The binder covers a broad surface of adenylate kinase from Candidatus Blackburnbacteria. On one side, two helices and an adjoining loop present hydrophobic side chains and exposed backbone. On the other, a loop and helix are rich in charged residues. The binder is a 73-residue minibinder with four helices. All structures and binding outcomes here are computed, with each verdict resting on a predicted interface rather than a measurement.

Target sequence: MIIFLMGTVGSGKSTQAGLLSQKLGAHHLNMGGLLREVADGNNEDAQTVKNLIEKGEFVSDELVTKLVKEYLEGKDKVVMEGFPRTLAQASESGIIPDQVVYINLPDDVSKKRLTARGRIDDTEETIAKRLAIYHKQTEPILEYYRSEGKLIEIDGNRTIPEVAQDIARQVALNV

Starting design, the first working design: SEKEEILVVARDFIEGGRIRWERGESKGLQSLFSEEAFDNLESLLAEPEPSEQSLRVLTQQSNLIDDILEEEE

Computed backbone of the complex, before any changes:
Amino acid sequence: MIIFLMGTVGSGKSTQAGLLSQKLGAHHLNMGGLLREVADGNNEDAQTVKNLIEKGEFVSDELVTKLVKEYLEGKDKVVMEGFPRTLAQASESGIIPDQVVYINLPDDVSKKRLTARGRIDDTEETIAKRLAIYHKQTEPILEYYRSEGKLIEIDGNRTIPEVAQDIARQVALNV
Amino acid sequence: SEKEEILVVARDFIEGGRIRWERGESKGLQSLFSEEAFDNLESLLAEPEPSEQSLRVLTQQSNLIDDILEEEE
């Protein structure tokens, strides 16, 4: 069972992926965690990826996909975040989810949450541009999974426990 | 333009990420990024006319920084 967890900027998608993984007894994969986990091992491809990142160089979709496929081998249940990031990764990688969960926030709610967070990188202009880029990159991915009948859309404008309960219920209904 | 939006967002994540990396405030950034990585990414940001390849690197690395920081919050 493979579940992709996606979410609007400021949606708390990492928190929700962790809660869903815990509830299902699933492995929780995110791209940062993948790279850290494999960097501690002897995987040649993972060391190549780590070296590229340490130099600020591009990592190919083929190499990222290979690492994700290797991670998925022998695992019964996985909740993934941070992949796919492009339509090509979604439609061409051969990594097929059972369900895709999208945690949706209205842009004004997302902006309020990011502004209240107060990170040095959360200026009003930057937040607006993040939302614009996020929608441009993400909408084709959502439409692809929607057309495949795999998309579960979740109202993220609720408390963490309320969102987590709804995700778990919707995933159970579509298994 | 989409190119200008990419550059504004990338600059924000890379510069903010470098500050956190320099201060030791993110274990994820410390384990995966180096001074060379930030120097190279800032060099791409400084290009007067960034290539499509430069934009792909900037987008990818900004997304990775964002993911690492979100996981840690």
């Amino acid at each position: 069972m493979i579940i992709f967890l996606m979410g609007t900027v400021g949606s708390g998608k990492s928190t929700q992926a962790g809660l869903l993984s815990q509830k299902l007894g699933a492995h929780h994969l995110n791209m940062g965690g993948l790279l850290r986990e494999v960097a501690d091992g002897n995987n040649e491809d993972a060391q190549t990826v780590k070296n590229l990142i340490e130099k600020g160089e591009f990592v190919s979709d083929e190499l990222v996909t290979k690492l994700v496929k290797e991670y998925l081998e022998g695992k019964d249940k996985v909740v993934m975040e941070g992949f796919p990031r492009t339509l090509a990764q979604a439609s061409e990688s051969g990594i097929i989810p059972d369900q895709v969960v999208y945690i949706n926030l209205p842009d004004d709610v997302s902006k309020k949450r990011l502004t209240a967070r107060g990170r040095i990188d959360d200026t009003e202009e930057t937040i607006a541009k993040r939302l614009a880029i996020y929608h441009k990159q993400t909408e084709p991915i959502l439409e692809y999974y929607r057309s495949e009948g795999k998309l579960i859309e979740i109202d993220g404008n609720r408390t963490i426990p309320e969102v987590a309960q709804d995700i778990a219920r919707q995933v159970a209904l579509n298994v | 333009s989409e190119k200008e939006e990419i550059l504004v967002v990338a600059r924000d994540f890379i510069e903010g990420g470098r500050i956190r990396w320099e201060r030791g405030e993110s274990k994820g950034l410390q384990s995966l990024f180096s001074e060379e990585a930030f120097d190279n990414l800032e060099s791409l940001l400084a290009e007067p006319e960034p290539s499509e390849q430069s934009l792909r690197v900037l987008t990818q690395q900004s997304n990775l920084i964002d993911d690492i920081l979100e996981e840690e919050e």

## Variant 1: R20N

Binder R20, in helix 1, forms a salt bridge with target D121 but lies near the like-charged R119. Under R20N, interaction with the target is predicted to be unaffected. The asparagine only grazes target I120, so losing an attraction and a repulsion together may cancel out. R20 stays.

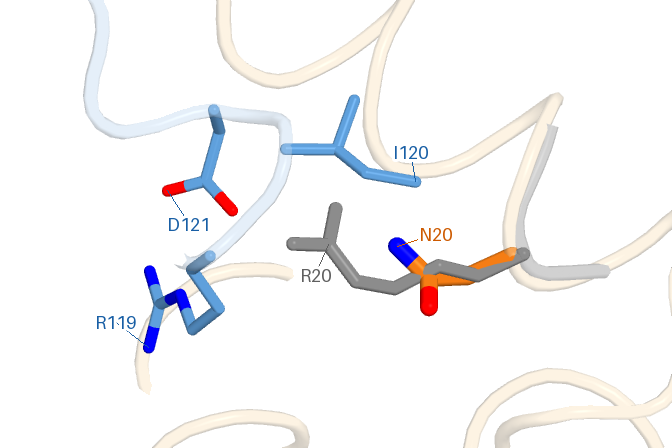
R20N near target R119, I120 and D121, with the old side chain gray, the new one orange and target residues blue. In every panel, a dashed line is a polar contact in that particular model; the description keeps to bonds found in a majority of the models.

## Variant 2: Q61F

Binder Q61, in helix 4, only brushes target I53 and E57. The predicted interface for Q61F is likely better than that of the working design. The ring packs against target I53, G56 and E57, and binder N40 gains a hydrogen bond to the G56 backbone. Phenylalanine probably fits a space that glutamine leaves exposed. Q61F enters the working design.

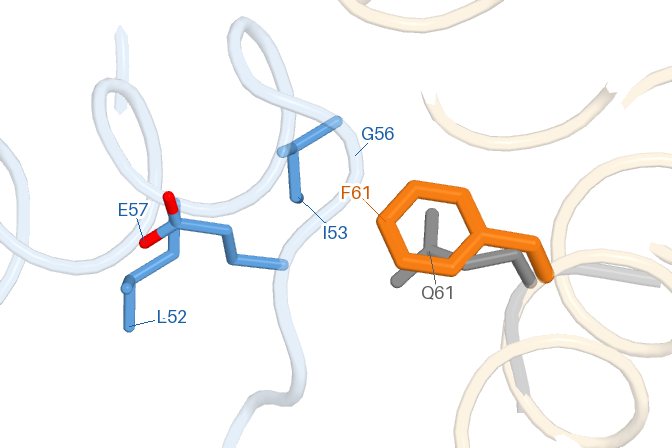
Q61F beside target I53, G56 and E57.

## Variant 3: Q53R and F61V

In binder helix 4, Q53 grazes target F58, while F61 lies against I53, G56 and E57. Carrying both substitutions, the binder is predicted to be impaired in binding. The arginine packs on target F58, but valine makes no lasting contact, and backbone hydrogen bonds to target E54 disappear. Losing the ring is a plausible cause, though this pair cannot establish it. Neither is kept.

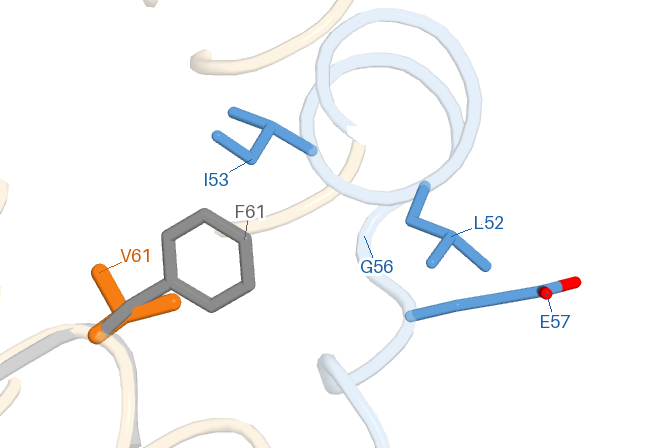
F61V beside target I53, G56 and E57.

## Variant 4: V9E

Binder V9, in helix 1, rests against target K129, R130 and I133. For V9E, the interface is expected to bind no differently. Glutamate retains only the R130 contact, while binder E2 reaches target I133 and binder E4 pairs with K129, perhaps compensating. V9 stays.

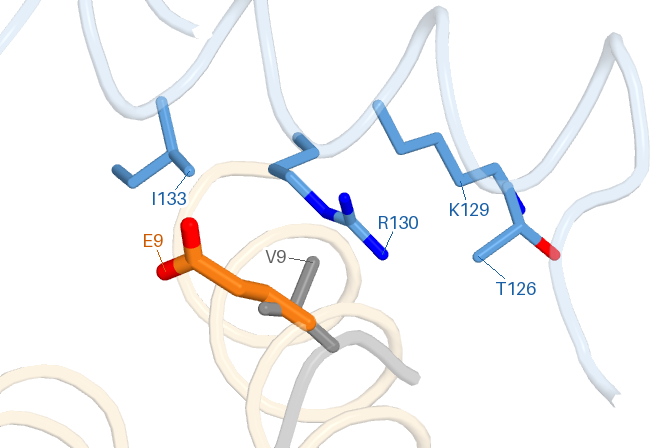
V9E near target K129, R130 and I133.

## Variant 5: F61W

Binder F61 covers target I53, G56 and E57. Under F61W, the modelled interaction is disfavoured. Tryptophan keeps these contacts and adds hydrogen bonds to the G56 and E57 backbone, but binder S31, F33 and E36 lose their packing. The larger ring may displace its neighbours at a cost the new bonds cannot repay. F61 stays.

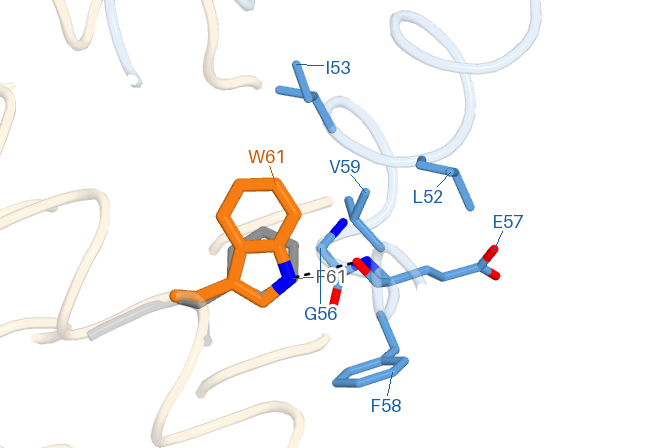
F61W beside target I53, G56, E57 and F58.

## Variant 6: F13K

Binder F13, in helix 1, packs against target R130. The predicted interface for F13K is likely on a par with the working design's. The lysine forms salt bridges with target D121 and D122 but also approaches R117, R119 and R130. Attraction and repulsion probably balance in this mixed patch. F13K is not kept.

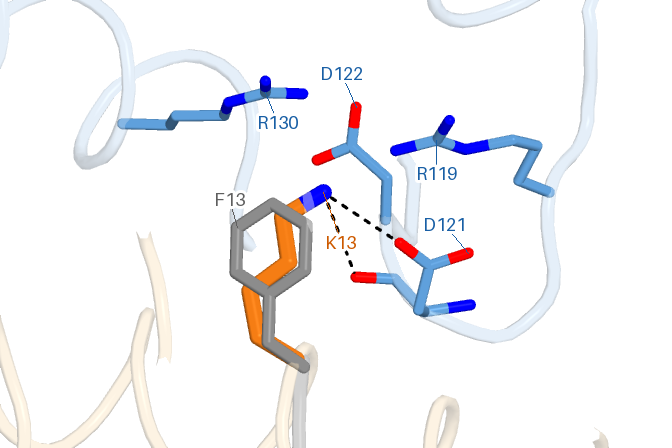
F13K among target R119, D121, D122 and R130.

## Variant 7: F61W and N63T

Binder F61 contacts target I53, G56 and E57, and binder N63, also in helix 4, touches R85. With this pair, predicted binding is impaired. Threonine still touches target R85, while tryptophan makes the same contacts as before and the same neighbours lose theirs. Since F61W is unfavourable alone, it probably explains the result. Neither is kept.

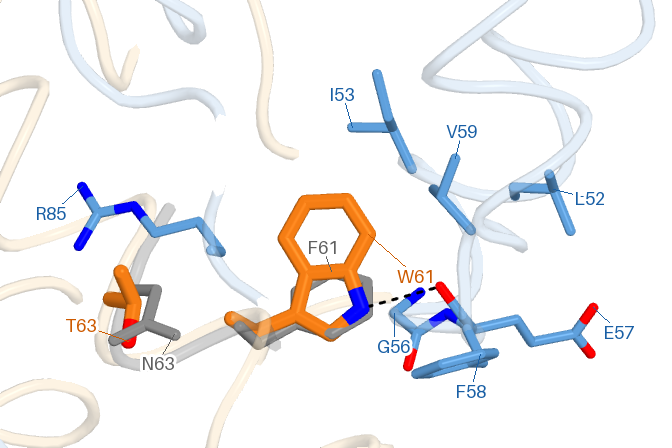
F61W and N63T with target I53, G56, E57 and R85.

## Variant 8: F13L and L64M

Binder F13 touches target R130, and binder L64, in helix 4, packs against L35 and I53. For this variant, the interface is predicted to bind better. Leucine reaches target D121 as well as R130, methionine keeps both hydrophobic partners, and binder E71 gains a hydrogen bond to the target G32 backbone. Either side chain may fit more comfortably, but their effects cannot be separated. Both enter the working design.

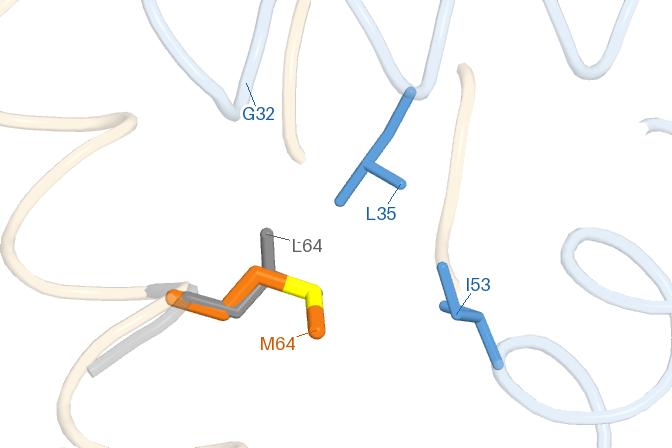
L64M beside target G32, L35 and I53.

## Variant 9: A37K

Binder A37, in helix 3, sits against target E54, and their backbones share a hydrogen bond. Under A37K, interaction is predicted to be strongly disfavoured. Lysine packs on target I53 and E54 without forming a salt bridge. The backbone bond is lost, as are contacts from binder F33, S34 and E36. A long side chain probably prevents the close approach this segment needs. A37 stays.

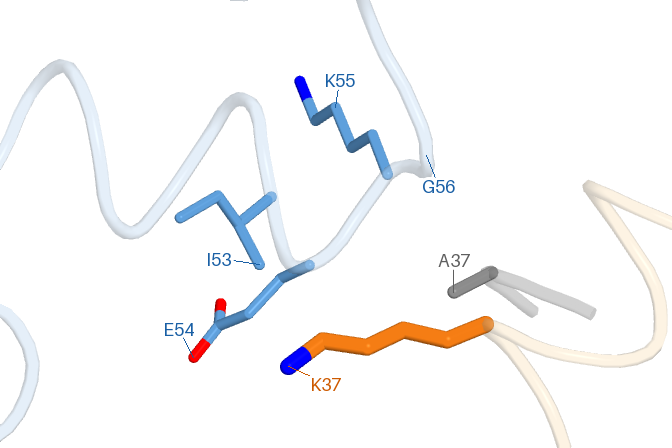
A37K beside target I53, E54 and K55.

## Variant 10: M64F

Binder M64 lies against target L35 and I53. The computed interface for M64F is likely better than the working design's. Phenylalanine keeps both partners and adds target V59, while binder L32 gains packing on V38 and A39. The broad ring probably fills this hydrophobic patch more completely. M64F enters the working design.

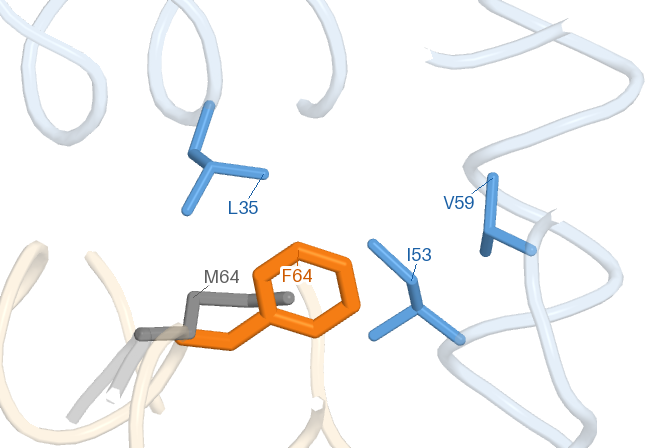
M64F against target L35, I53 and V59.

## Variant 11: E70K

Binder E70, late in helix 4, forms a salt bridge with target K13 and lies near the acidic E81. Carrying E70K, the binder is predicted to be unchanged in binding. The new lysine faces a like charge in target K13, but the repulsion from E81 is gone, which may offset it. E70 stays.

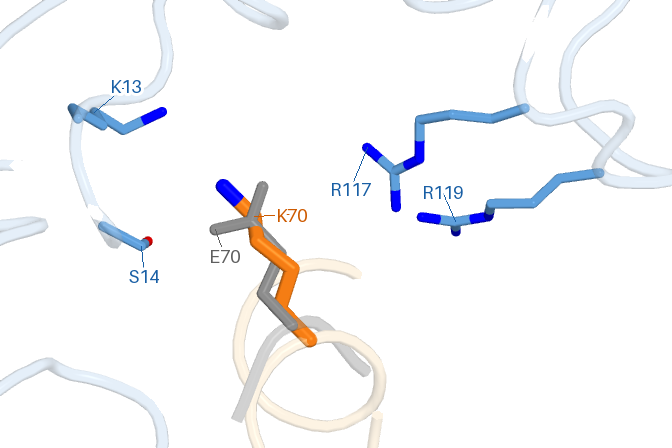
E70K near target K13, S14, R117 and R119.

## Variant 12: E36P and F64S

Binder E36, in helix 3, packs on target K55, and binder F64 on L35, I53 and V59. For this pair, the interface is expected to bind far worse. Proline only skims target E54 and K55, serine has no stable contact, and binder L32 loses target V38 and A39. Serine probably leaves the hydrophobic patch unfilled, but proline may also distort helix 3, so the cause is unresolved. Neither is kept.

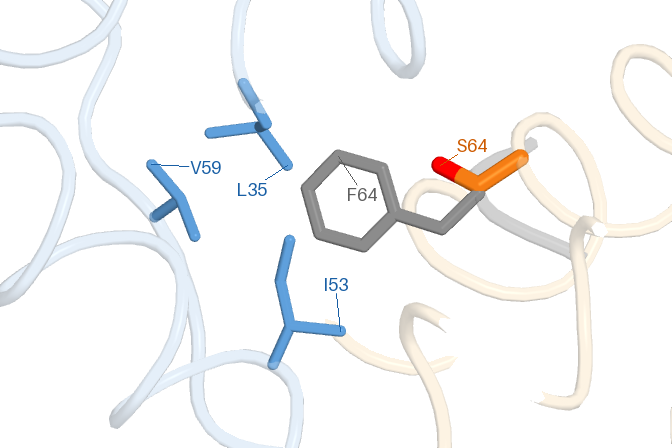
F64S near target L35, I53 and V59.

## Variant 13: L69F

Binder L69, in helix 4, makes only glancing contact with target R119. Under L69F, the modelled interaction is unaffected. The ring finds no consistent partner, suggesting that added bulk here has nothing to fill. L69 stays.

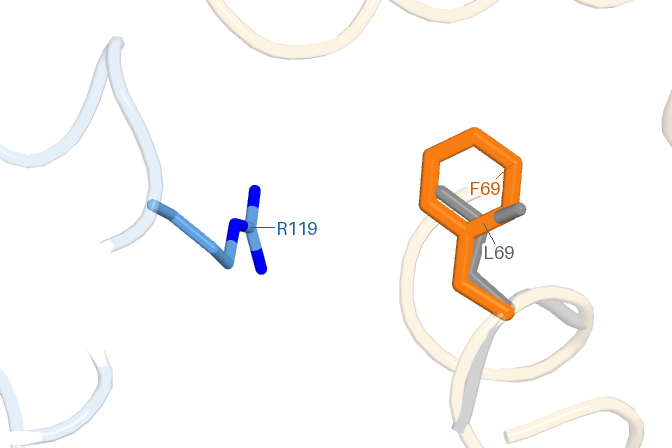
L69F near target R119.

## Variant 14: Q53R

Binder Q53 lightly touches target F58. The predicted interface for Q53R alone is likely equal to the working design's. Arginine makes no persistent contact. Although the background has changed, this points to F61V as the probable cause of the loss in variant 3. Q53 stays.

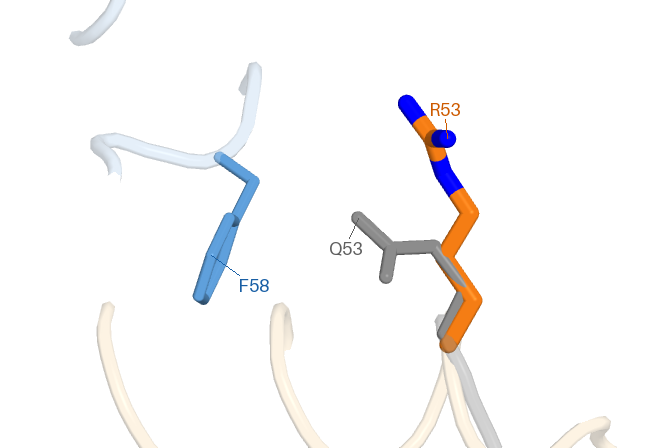
Q53R near target F58.

## Variant 15: V8I

Binder V8, in helix 1, packs against target E125 and K129. With V8I, predicted binding is unchanged. Isoleucine touches only K129, and its extra carbon probably finds little to bury among these charged side chains. V8 stays.

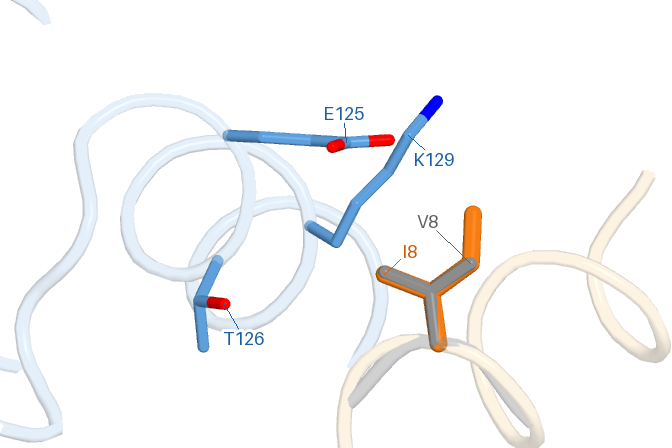
V8I near target E125, T126 and K129.

## Variant 16: A37H and N63D

Binder A37 packs on target E54 and hydrogen-bonds to it backbone to backbone, while binder N63 hydrogen-bonds to R85. For this variant, the interface is predicted to bind far worse. Aspartate gains a salt bridge with target R85. Histidine contacts target I53 and E54 and bonds to the E54 backbone, but the original backbone pairing is lost. The resemblance to A37K suggests crowding at position 37, though N63D is not tested alone. Neither is kept.

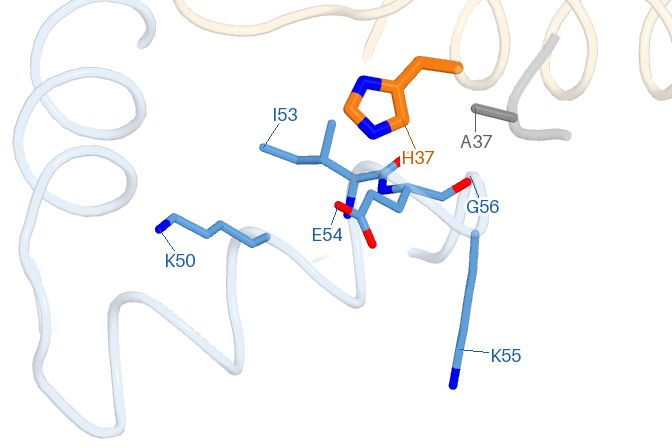
A37H beside target I53, E54 and K55.

## Variant 17: D12H

Binder D12, in helix 1, rests on target D121 and T126. Under D12H, interaction is expected to be unaffected. Histidine keeps both contacts, which suggests that the negative charge matters little here. D12 stays.

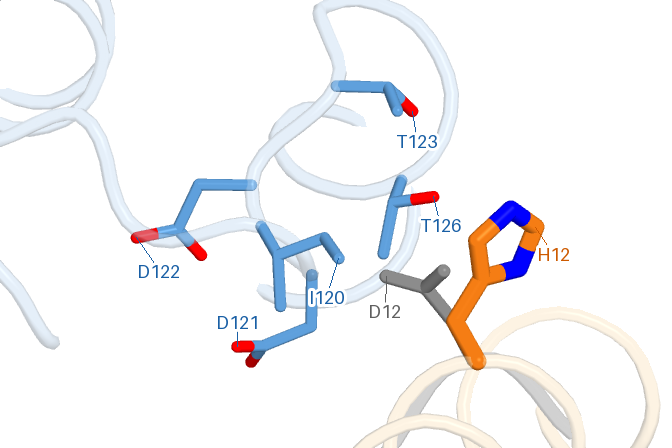
D12H near target D121, T123 and T126.

## What the predictions favour

The best design is variant 10, which differs from the start by F13L, Q61F and L64F. Its interface is confidently modelled and predicted to be far better than the starting one.

Final sequence: SEKEEILVVARDLIEGGRIRWERGESKGLQSLFSEEAFDNLESLLAEPEPSEQSLRVLTQFSNFIDDILEEEE

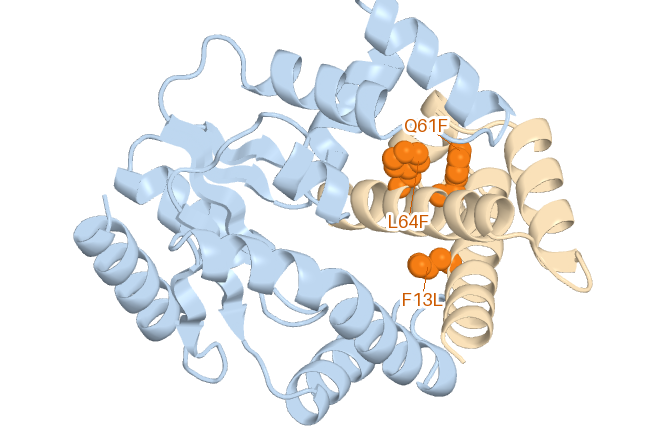
The final complex, with the target pale blue, the binder pale orange and the side chains that differ from the start as orange spheres.

The predictions favour well-fitted hydrophobic packing around target L35, I53 and V59. Phenylalanine suits binder position 64, which touches all three, and position 61, which covers target I53, G56 and E57. Beside them, a small alanine at binder 37 appears to let the backbone pair with target E54. Binder L32, F33 and Q60 also contact this region, though their contributions are untested.

The charged surroundings are more permissive. Single substitutions at binder 8, 9, 12, 13, 20, 53, 69 and 70 leave predicted binding about the same, even when salt bridges come or go, and leucine at 13 is favoured only as part of a pair. The predictions argue against bulk at binder 37 and tryptophan at 61 and, on evidence from paired substitutions, against small side chains at 61 or 64.